Q: What is the target, and where does the binder sit on it?

A: It is an archaeal PRC-barrel domain-containing protein. An 85-residue minibinder is modelled against a site formed by its strands and neighbouring loops.

Q: Here is the target sequence: MSTTTKGERVLSDKIINKTVVSQTGKTFGQTEDLIFESTSGEIIYLILKNPTPYAQTYDLEKTTDGRLKIPYNSVLAVGDFIVVAEEDIV

And here is the starting binder: SNIYNELSTFKEFVRLLRELEPKWDKLSKKEQRHLKSMAMKFIINLDRDKNGEVDLPDKNLSMDDPNFIKKAIRILADVLQLPPQ

The two are predicted to dock like this:
Amino acid sequence: MSTTTKGERVLSDKIINKTVVSQTGKTFGQTEDLIFESTSGEIIYLILKNPTPYAQTYDLEKTTDGRLKIPYNSVLAVGDFIVVAEEDIV
Amino acid sequence: SNIYNELSTFKEFVRLLRELEPKWDKLSKKEQRHLKSMAMKFIINLDRDKNGEVDLPDKNLSMDDPNFIKKAIRILADVLQLPPQ
Repeated sequence: MSTTTKGERVLSDKIINKTVVSQTGKTFGQTEDLIFESTSGEIIYLILKNPTPYAQTYDLEKTTDGRLKIPYNSVLAVGDFIVVAEEDIV
Repeated sequence: SNIYNELSTFKEFVRLLRELEPKWDKLSKKEQRHLKSMAMKFIINLDRDKNGEVDLPDKNLSMDDPNFIKKAIRILADVLQLPPQ
């Protein structure tokens, strides 16, 4: 009966736990967390969970604890999936 | 300022706020202001990913609100899908 469908849930649904795919449909993993620039608060990286073998073939930068990062500048679209441009990742 | 430099992710920042909130009054005013400023910036930047208008749960959210930090933690934890507590 009481369900949250406004504002905050929409933002949450748009970026965390989304599957990240390339323009050619190759899956990288799912978003787990975000890295931001401290003075502006801008998002600069997505942190992946469940990285696929495909994602691991890239020379992606890693967090200190070893999780793969995708530059936020590579994101082309956010919808049911997060679509990234492979040429901006490398 | 130095507290933030030890954190690199959004979830880590929210977990820090959850630890500090019960003892908020023990923080200096400078630390309080810095943490509130960062929390507000994060809320604003996460909301900017919506197509079109900003849709914050409270457009009157203010860093001067005595309940700001509790509200910010709730908003950020929901956006990041963090478990309760």

How are the variants judged?

A: Each is made from the incumbent, the best design so far, and compared with it. All structures and outcomes are computed, and none is confirmed by experiment. I'll label target residues as such; all others belong to the binder.

Q: If F42L is made, would you call the result a stronger or weaker binder?

A: Stronger, by prediction. This position in the second helix rests against target F36 and G41 with either side chain. The pose shifts, so perhaps the smaller leucine lets the helix settle better, though the contacts alone don't explain the gain. This variant becomes the incumbent.

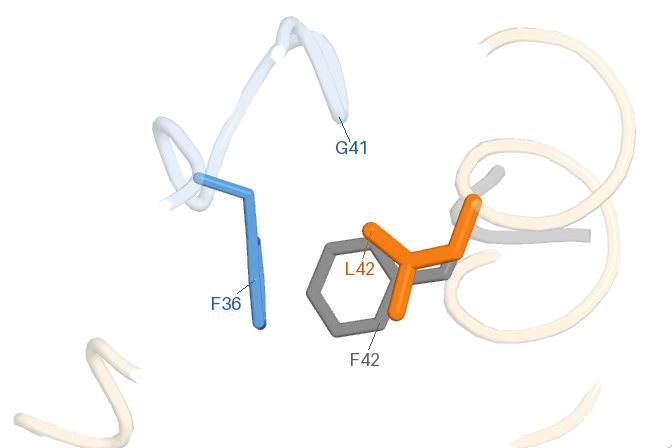
F42L beside target F36 and G41, with the old side chain gray, the new one orange and target residues blue. Dashes in these pictures mark polar contacts in a single prediction; only those that persist from model to model count as bonds in the text.

Q: Is the N45L variant predicted to bind more strongly?

A: No, it is predicted to bind more weakly. N45, in the second helix, hydrogen-bonds to the backbone of target G41. Leucine's side chain cannot, and lies against target I43 instead. The binder shifts and K41 loses its bond to target T39, suggesting that this target loop needs polar partners. N45 stays.

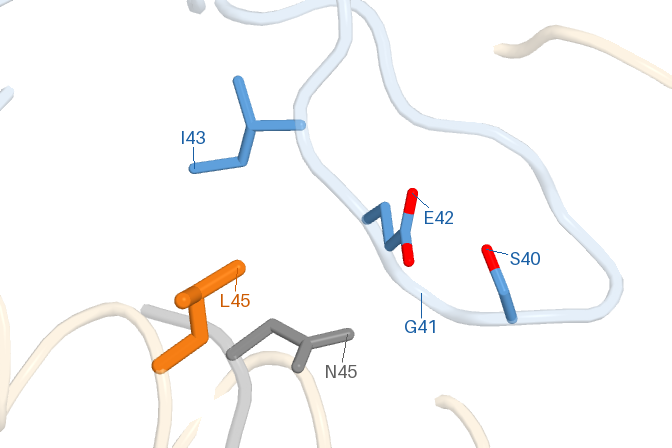
N45L with target S40, G41, E42 and I43.

Q: Does L7Y push the affinity up or down?

A: Up, by a large predicted margin. Leucine in the binder's strand only grazes target F36, whereas tyrosine packs against it, and in the adjusted pose T9 settles onto target D33. Contact between aromatic rings plausibly helps. L7Y is carried forward.

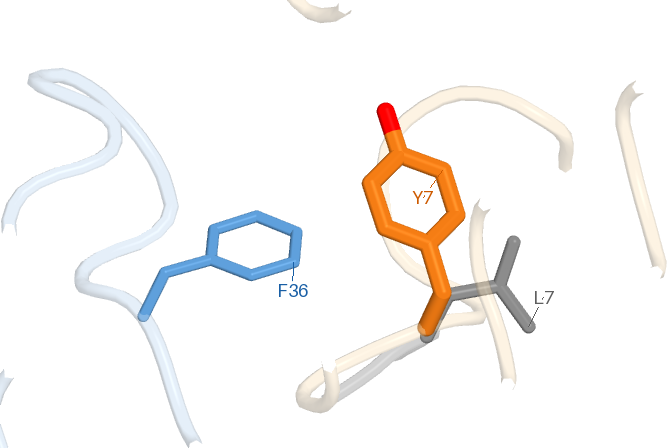
L7Y beside target F36.

Q: Would T9V, D55W and L56W together make a stronger or weaker binder?

A: Much weaker in the prediction, so all are dropped. In the incumbent, T9 in the strand hydrogen-bonds to target D33, while in a loop D55 skims target L11 and K14 and L56 has no lasting contact. The variant cannot be placed reliably on the target. Losing the threonine hydroxyl or adding bulky tryptophans could be responsible.

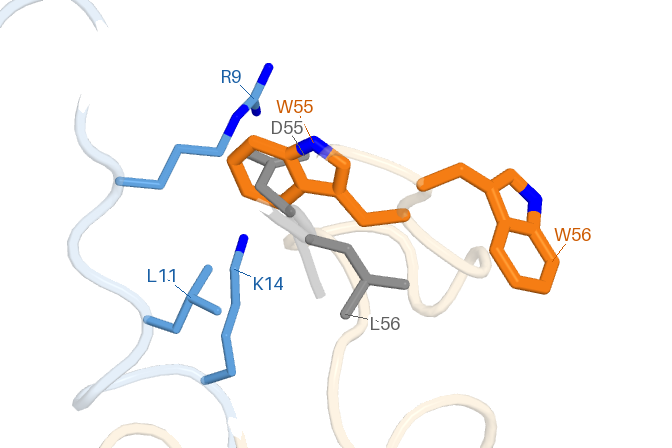
D55W and L56W laid onto the earlier design's pose, near target R9, L11 and K14.

Q: Is a variant with K11N, N45L and N51V predicted to bind more strongly?

A: No, far weaker binding is expected. In the first helix, N11 keeps a backbone bond to target D33 but loses lysine's packing there and its bond to the target E32 backbone. L45 trades bonds to target S40 and G41 for contact with target I43, and loop residue 51 leaves target V78. N45L is unfavorable alone, but the other mutations' shares are unclear. The incumbent stands.

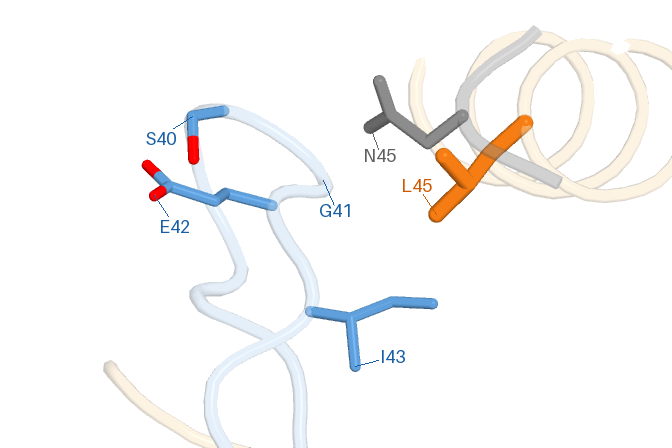
N45L in the combined variant, with target S40, G41, E42 and I43.

Q: I'd welcome your opinion on whether Q81G moves affinity up or down.

A: Down, as modelled. Q81, in the binder's tail, hydrogen-bonds to target N17 and the backbone of target I16. Glycine has no side chain to do so and merely brushes target K14, which probably explains the decline. Q81 is retained.

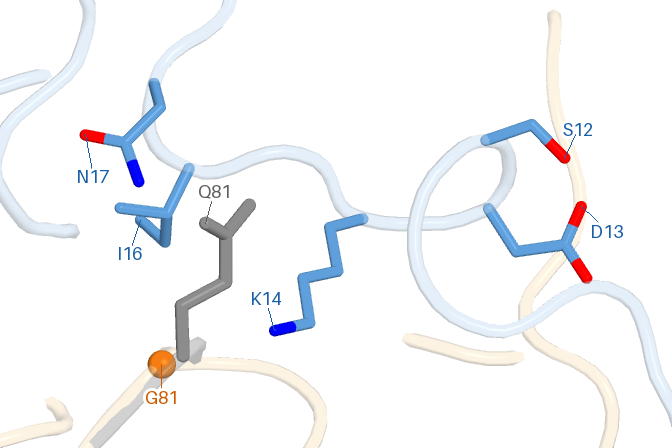
Q81G near target K14, I16 and N17.

Q: With F10W, would you expect a stronger or weaker binder?

A: The prediction is much weaker. Both residues, at the start of the first helix, pair with the backbone of target L34 and nestle against target L34, F36 and I43, so the partners don't explain it. Since the pose shifts, the larger ring may be too bulky for this hydrophobic patch. The mutation is discarded.

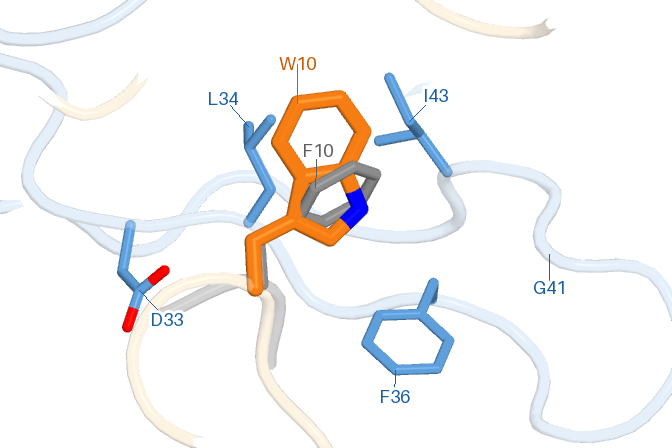
F10W among target L34, F36 and I43.

Q: Is Q81H predicted to tighten binding?

A: No, it is predicted to loosen it. Histidine in the tail preserves the hydrogen bond to target N17 but not the one to the target I16 backbone, and the binder moves. Glutamine's flexible amide seems better at reaching both than a rigid ring is, and it stays.

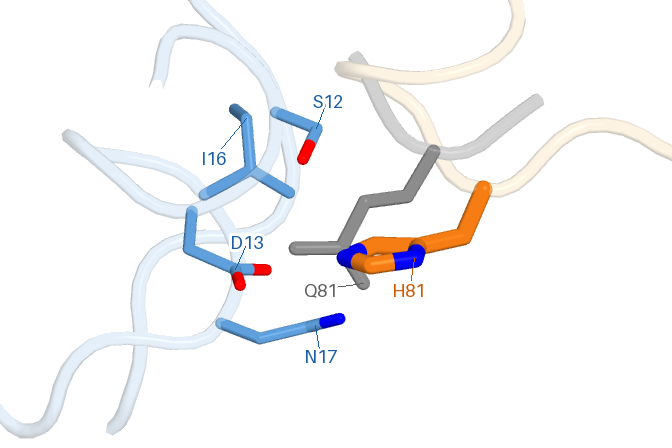
Q81H near target I16 and N17.

Q: Does S8M send affinity up or down?

A: Neither direction, the prediction suggests. This strand residue pairs with target F36 through the backbone, which methionine also does. It adds side-chain contact with target F36, but Y7 loses its own contact there, so gains and losses may cancel. The incumbent is unchanged.

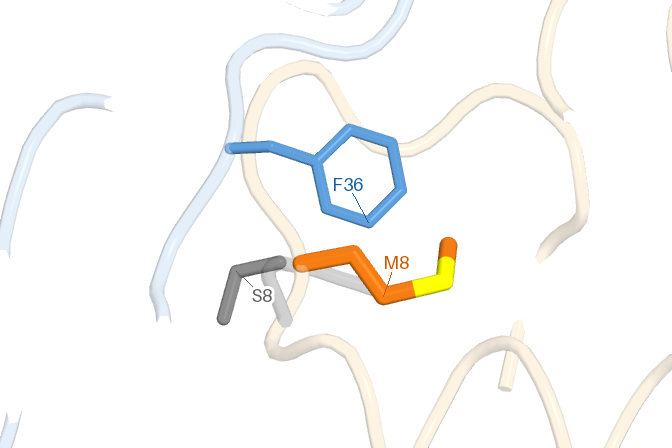
S8M beside target F36.

Q: If L42M is made, is the binder stronger or weaker?

A: Weaker, as computed. Methionine still reaches target F36 from the second helix but gives up target G41. Since phenylalanine also trails leucine, the position seems to favor a compact, branched hydrophobic shape. L42 remains.

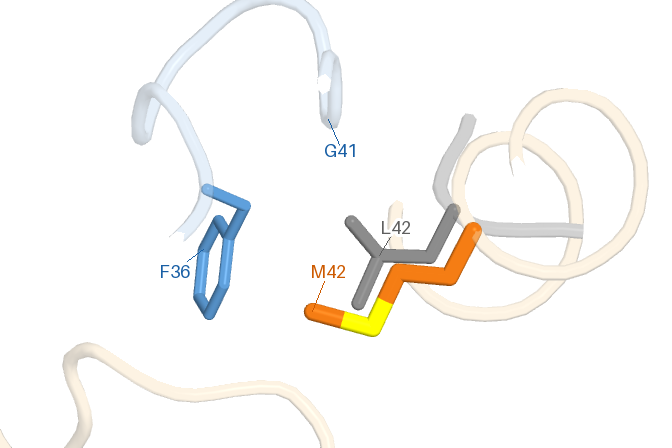
L42M with target F36 and G41.

Q: Is the variant combining D47F and L80A predicted to bind more strongly?

A: Yes, its predicted binding is stronger. D47 in the second helix has no stable partner, and phenylalanine only just reaches target S12. In the third helix, alanine keeps little of leucine's contact with target I16. The pose shifts, bringing M38 against target S38 while other contacts lapse, including S8's backbone pairing. These contacts don't clearly explain the gain, and neither mutation can be credited alone. Both join the incumbent.

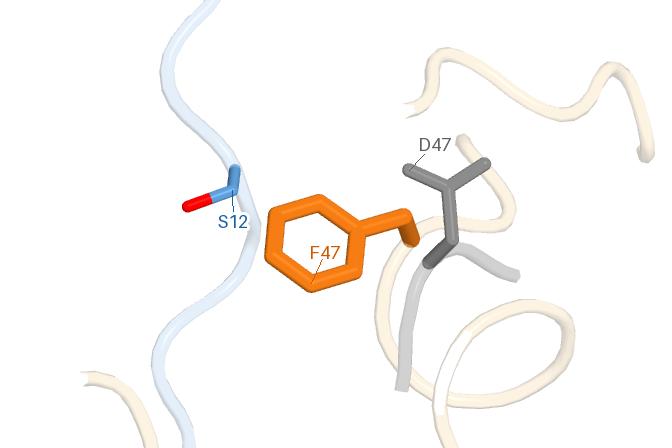
D47F near target S12.

Q: Which way do F13I, L46A and A80G push affinity?

A: Sharply down, in the prediction. Position 13 in the first helix has no persistent target contact either way. L46A removes the second helix's light touch on target I15, L34 and I43, while position 80 still grazes target I16. Little direct contact is lost at these positions, so smaller hydrophobic residues and a flexible glycine may be unsettling the binder's own helices. None is kept.

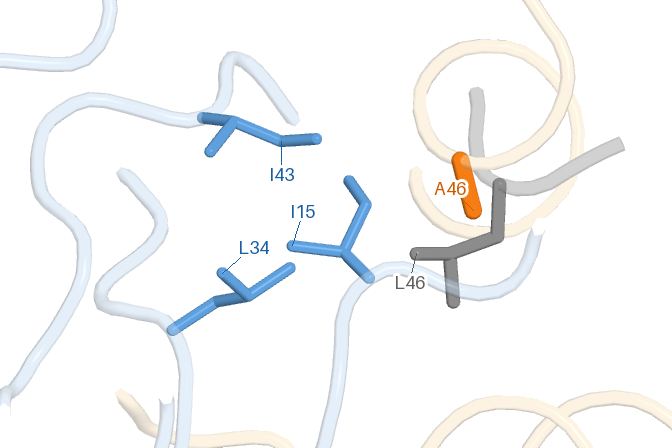
L46A near target I15, L34 and I43.

Q: Would L42D give a stronger or weaker binder?

A: Weaker, according to the model. Aspartate stays against target F36 but loses target G41, and M38 comes off target S38. Placing a charge against an aromatic face is probably costly, in keeping with a preference for leucine here. The incumbent holds.

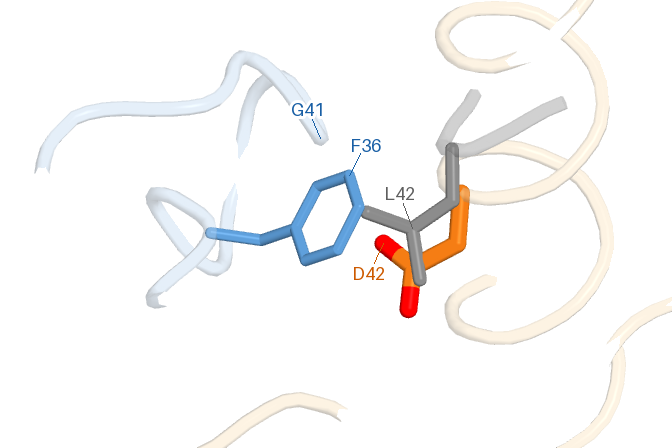
L42D with target F36 and G41.

Q: Is K11E predicted to bind the target more strongly?

A: No, it is predicted to bind far more weakly. Lysine in the first helix lies along target D33 and bonds to the target E32 backbone. Glutamate loses both interactions and, although its backbone bond survives, brings a negative charge close to target D33. Repulsion is the likely cause, and the shifted pose also separates F10 from target F36. K11E is rejected.

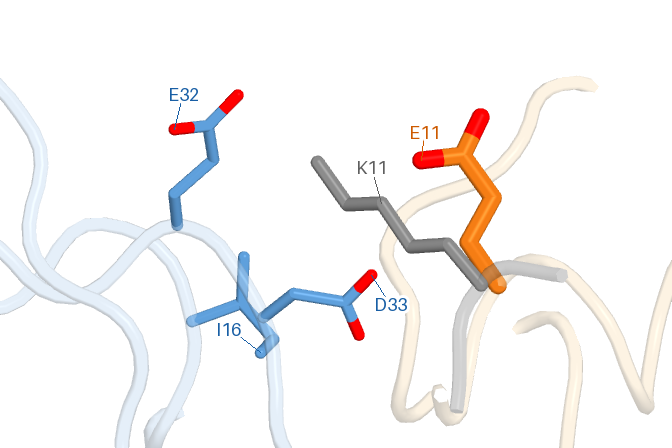
K11E near target I16, E32 and D33.

Q: What is your view of E6S: affinity up or down?

A: Neither, as far as the model shows. E6, in the loop before the strand, has no settled contact, while serine pairs with target S38 backbone to backbone. Y7 gains packing on target I35, E37 and I44, but T9 leaves target D33 and F10 leaves target F36. It looks like an even trade, and E6 stays.

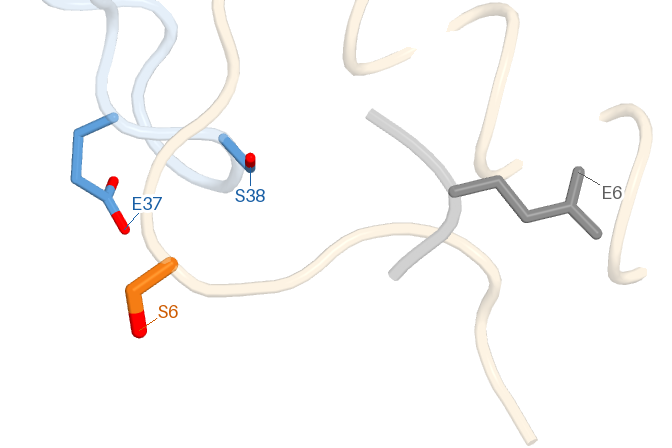
E6S near target E37 and S38, with the old binder laid onto the new pose.

Q: If Y4F, F10L and K11R are made together, is the result stronger or weaker?

A: Stronger, by prediction. Loop position 4 has no regular partner before or after. L10 keeps the backbone pairing and packing with target L34, gives up target F36 and adds a backbone bond to target D33. R11 remains positive and against target D33, though the bond to target E32 goes. N5 and E6 also gain backbone bonds to target S38. That longer run of bonding may help, but no mutation is isolated. All three enter the incumbent.

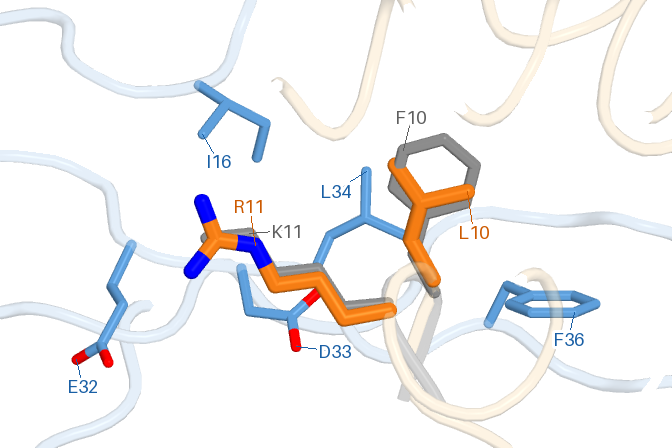
F10L and K11R with target E32, D33, L34 and F36.

Q: Is the variant with S8F and M38I predicted to bind more strongly?

A: No, the prediction is comparable. F8 preserves the strand's pairing and packing with target F36 and extends to target S38. In the second helix, I38 touches the same target F36 and S38 as methionine. The added bulk brings no evident benefit, so neither is adopted.

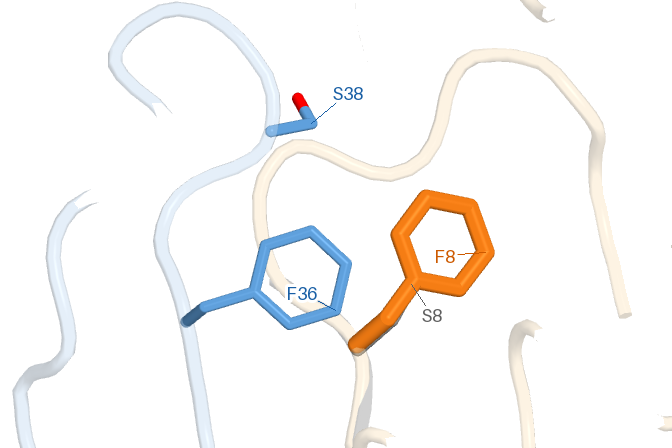
S8F beside target F36 and S38.

Q: Does K59E raise or lower affinity?

A: Neither, in the computed comparison. This loop position makes no sustained contact with the target as lysine or glutamate, which probably explains why reversing its charge matters so little. K59 stays.

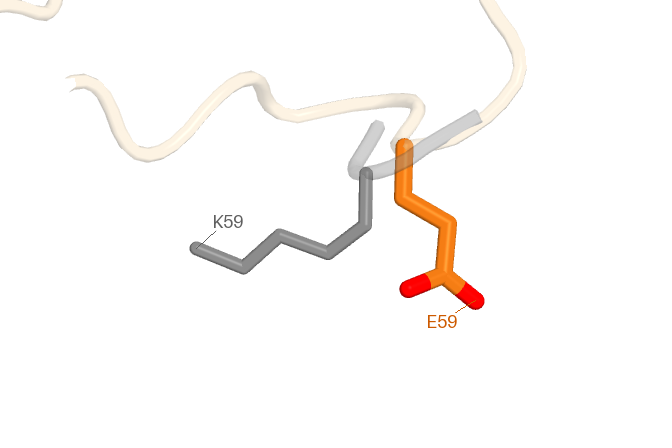
K59E, with no target residue close enough to be drawn.

Q: Would N45S with K50L make a stronger or weaker binder?

A: Neither; predicted binding is much as before. Serine keeps asparagine's bond to the target G41 backbone, loses that to target S40 and touches target I43. Loop residue 50, previously unengaged, now meets target L76 and A77, and R48 forms a salt bridge with target E42. These additions may offset the lost bond, but the effects cannot be separated. The incumbent remains.

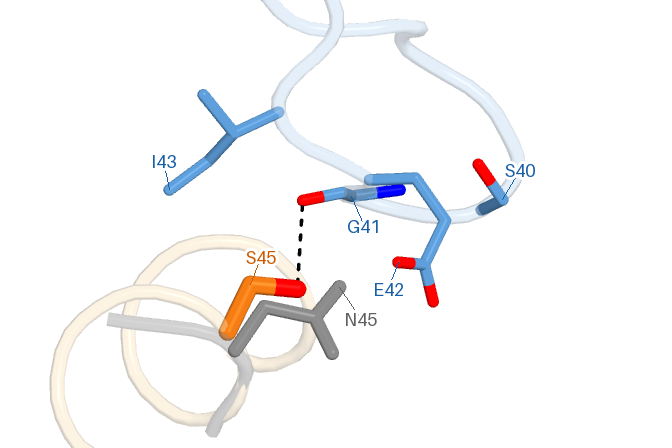
N45S with target S40, G41, E42 and I43.

Q: Which design comes out best overall?

A: The one carrying Y4F, L7Y, F10L, K11R, F42L, D47F and L80A. It is predicted to bind far better than the start, with a confidently modelled interface. Its sequence is: SNIFNEYSTLREFVRLLRELEPKWDKLSKKEQRHLKSMAMKLIINLFRDKNGEVDLPDKNLSMDDPNFIKKAIRILADVAQLPPQ

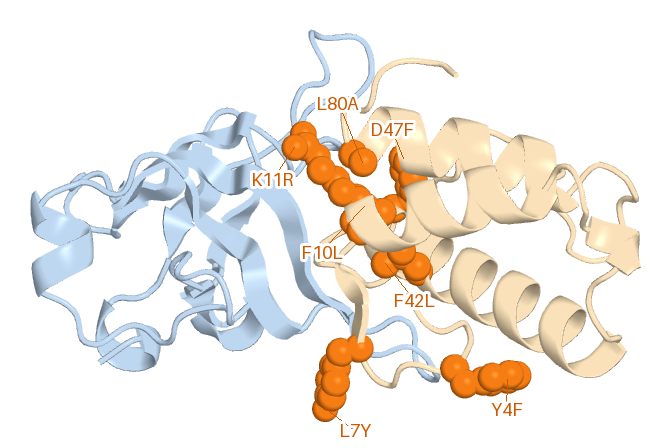
The whole final complex, with the target pale blue, the binder pale orange and side chains that differ from the start as orange spheres.

Q: What does this target want from a binder, then?

A: The predictions favor a segment, residues 5 to 11, whose backbone bonds to target D33, L34, F36 and S38. Along it they favor tyrosine at 7, which ends up against target I35 and E37, and a positive residue at 11 beside target D33. The best design also has threonine at 9 bonding to that aspartate, and leucine at 10 on target L34.

Hydrophobic F13, M38 and L42 surround target F36, with leucine the preferred residue tried at 42, and L46 covers target I43. Polar side chains appear to suit the target's loops: K41 and N45 bond to the backbone of target T39 to G41, and Q81 to that of target I16.

The predictions argue against tryptophan at 10, negative charge at 11 or 42, leucine at 45, and glycine or histidine at 81. Extra bulk at 8 or a reversed charge at 59 brings no predicted gain.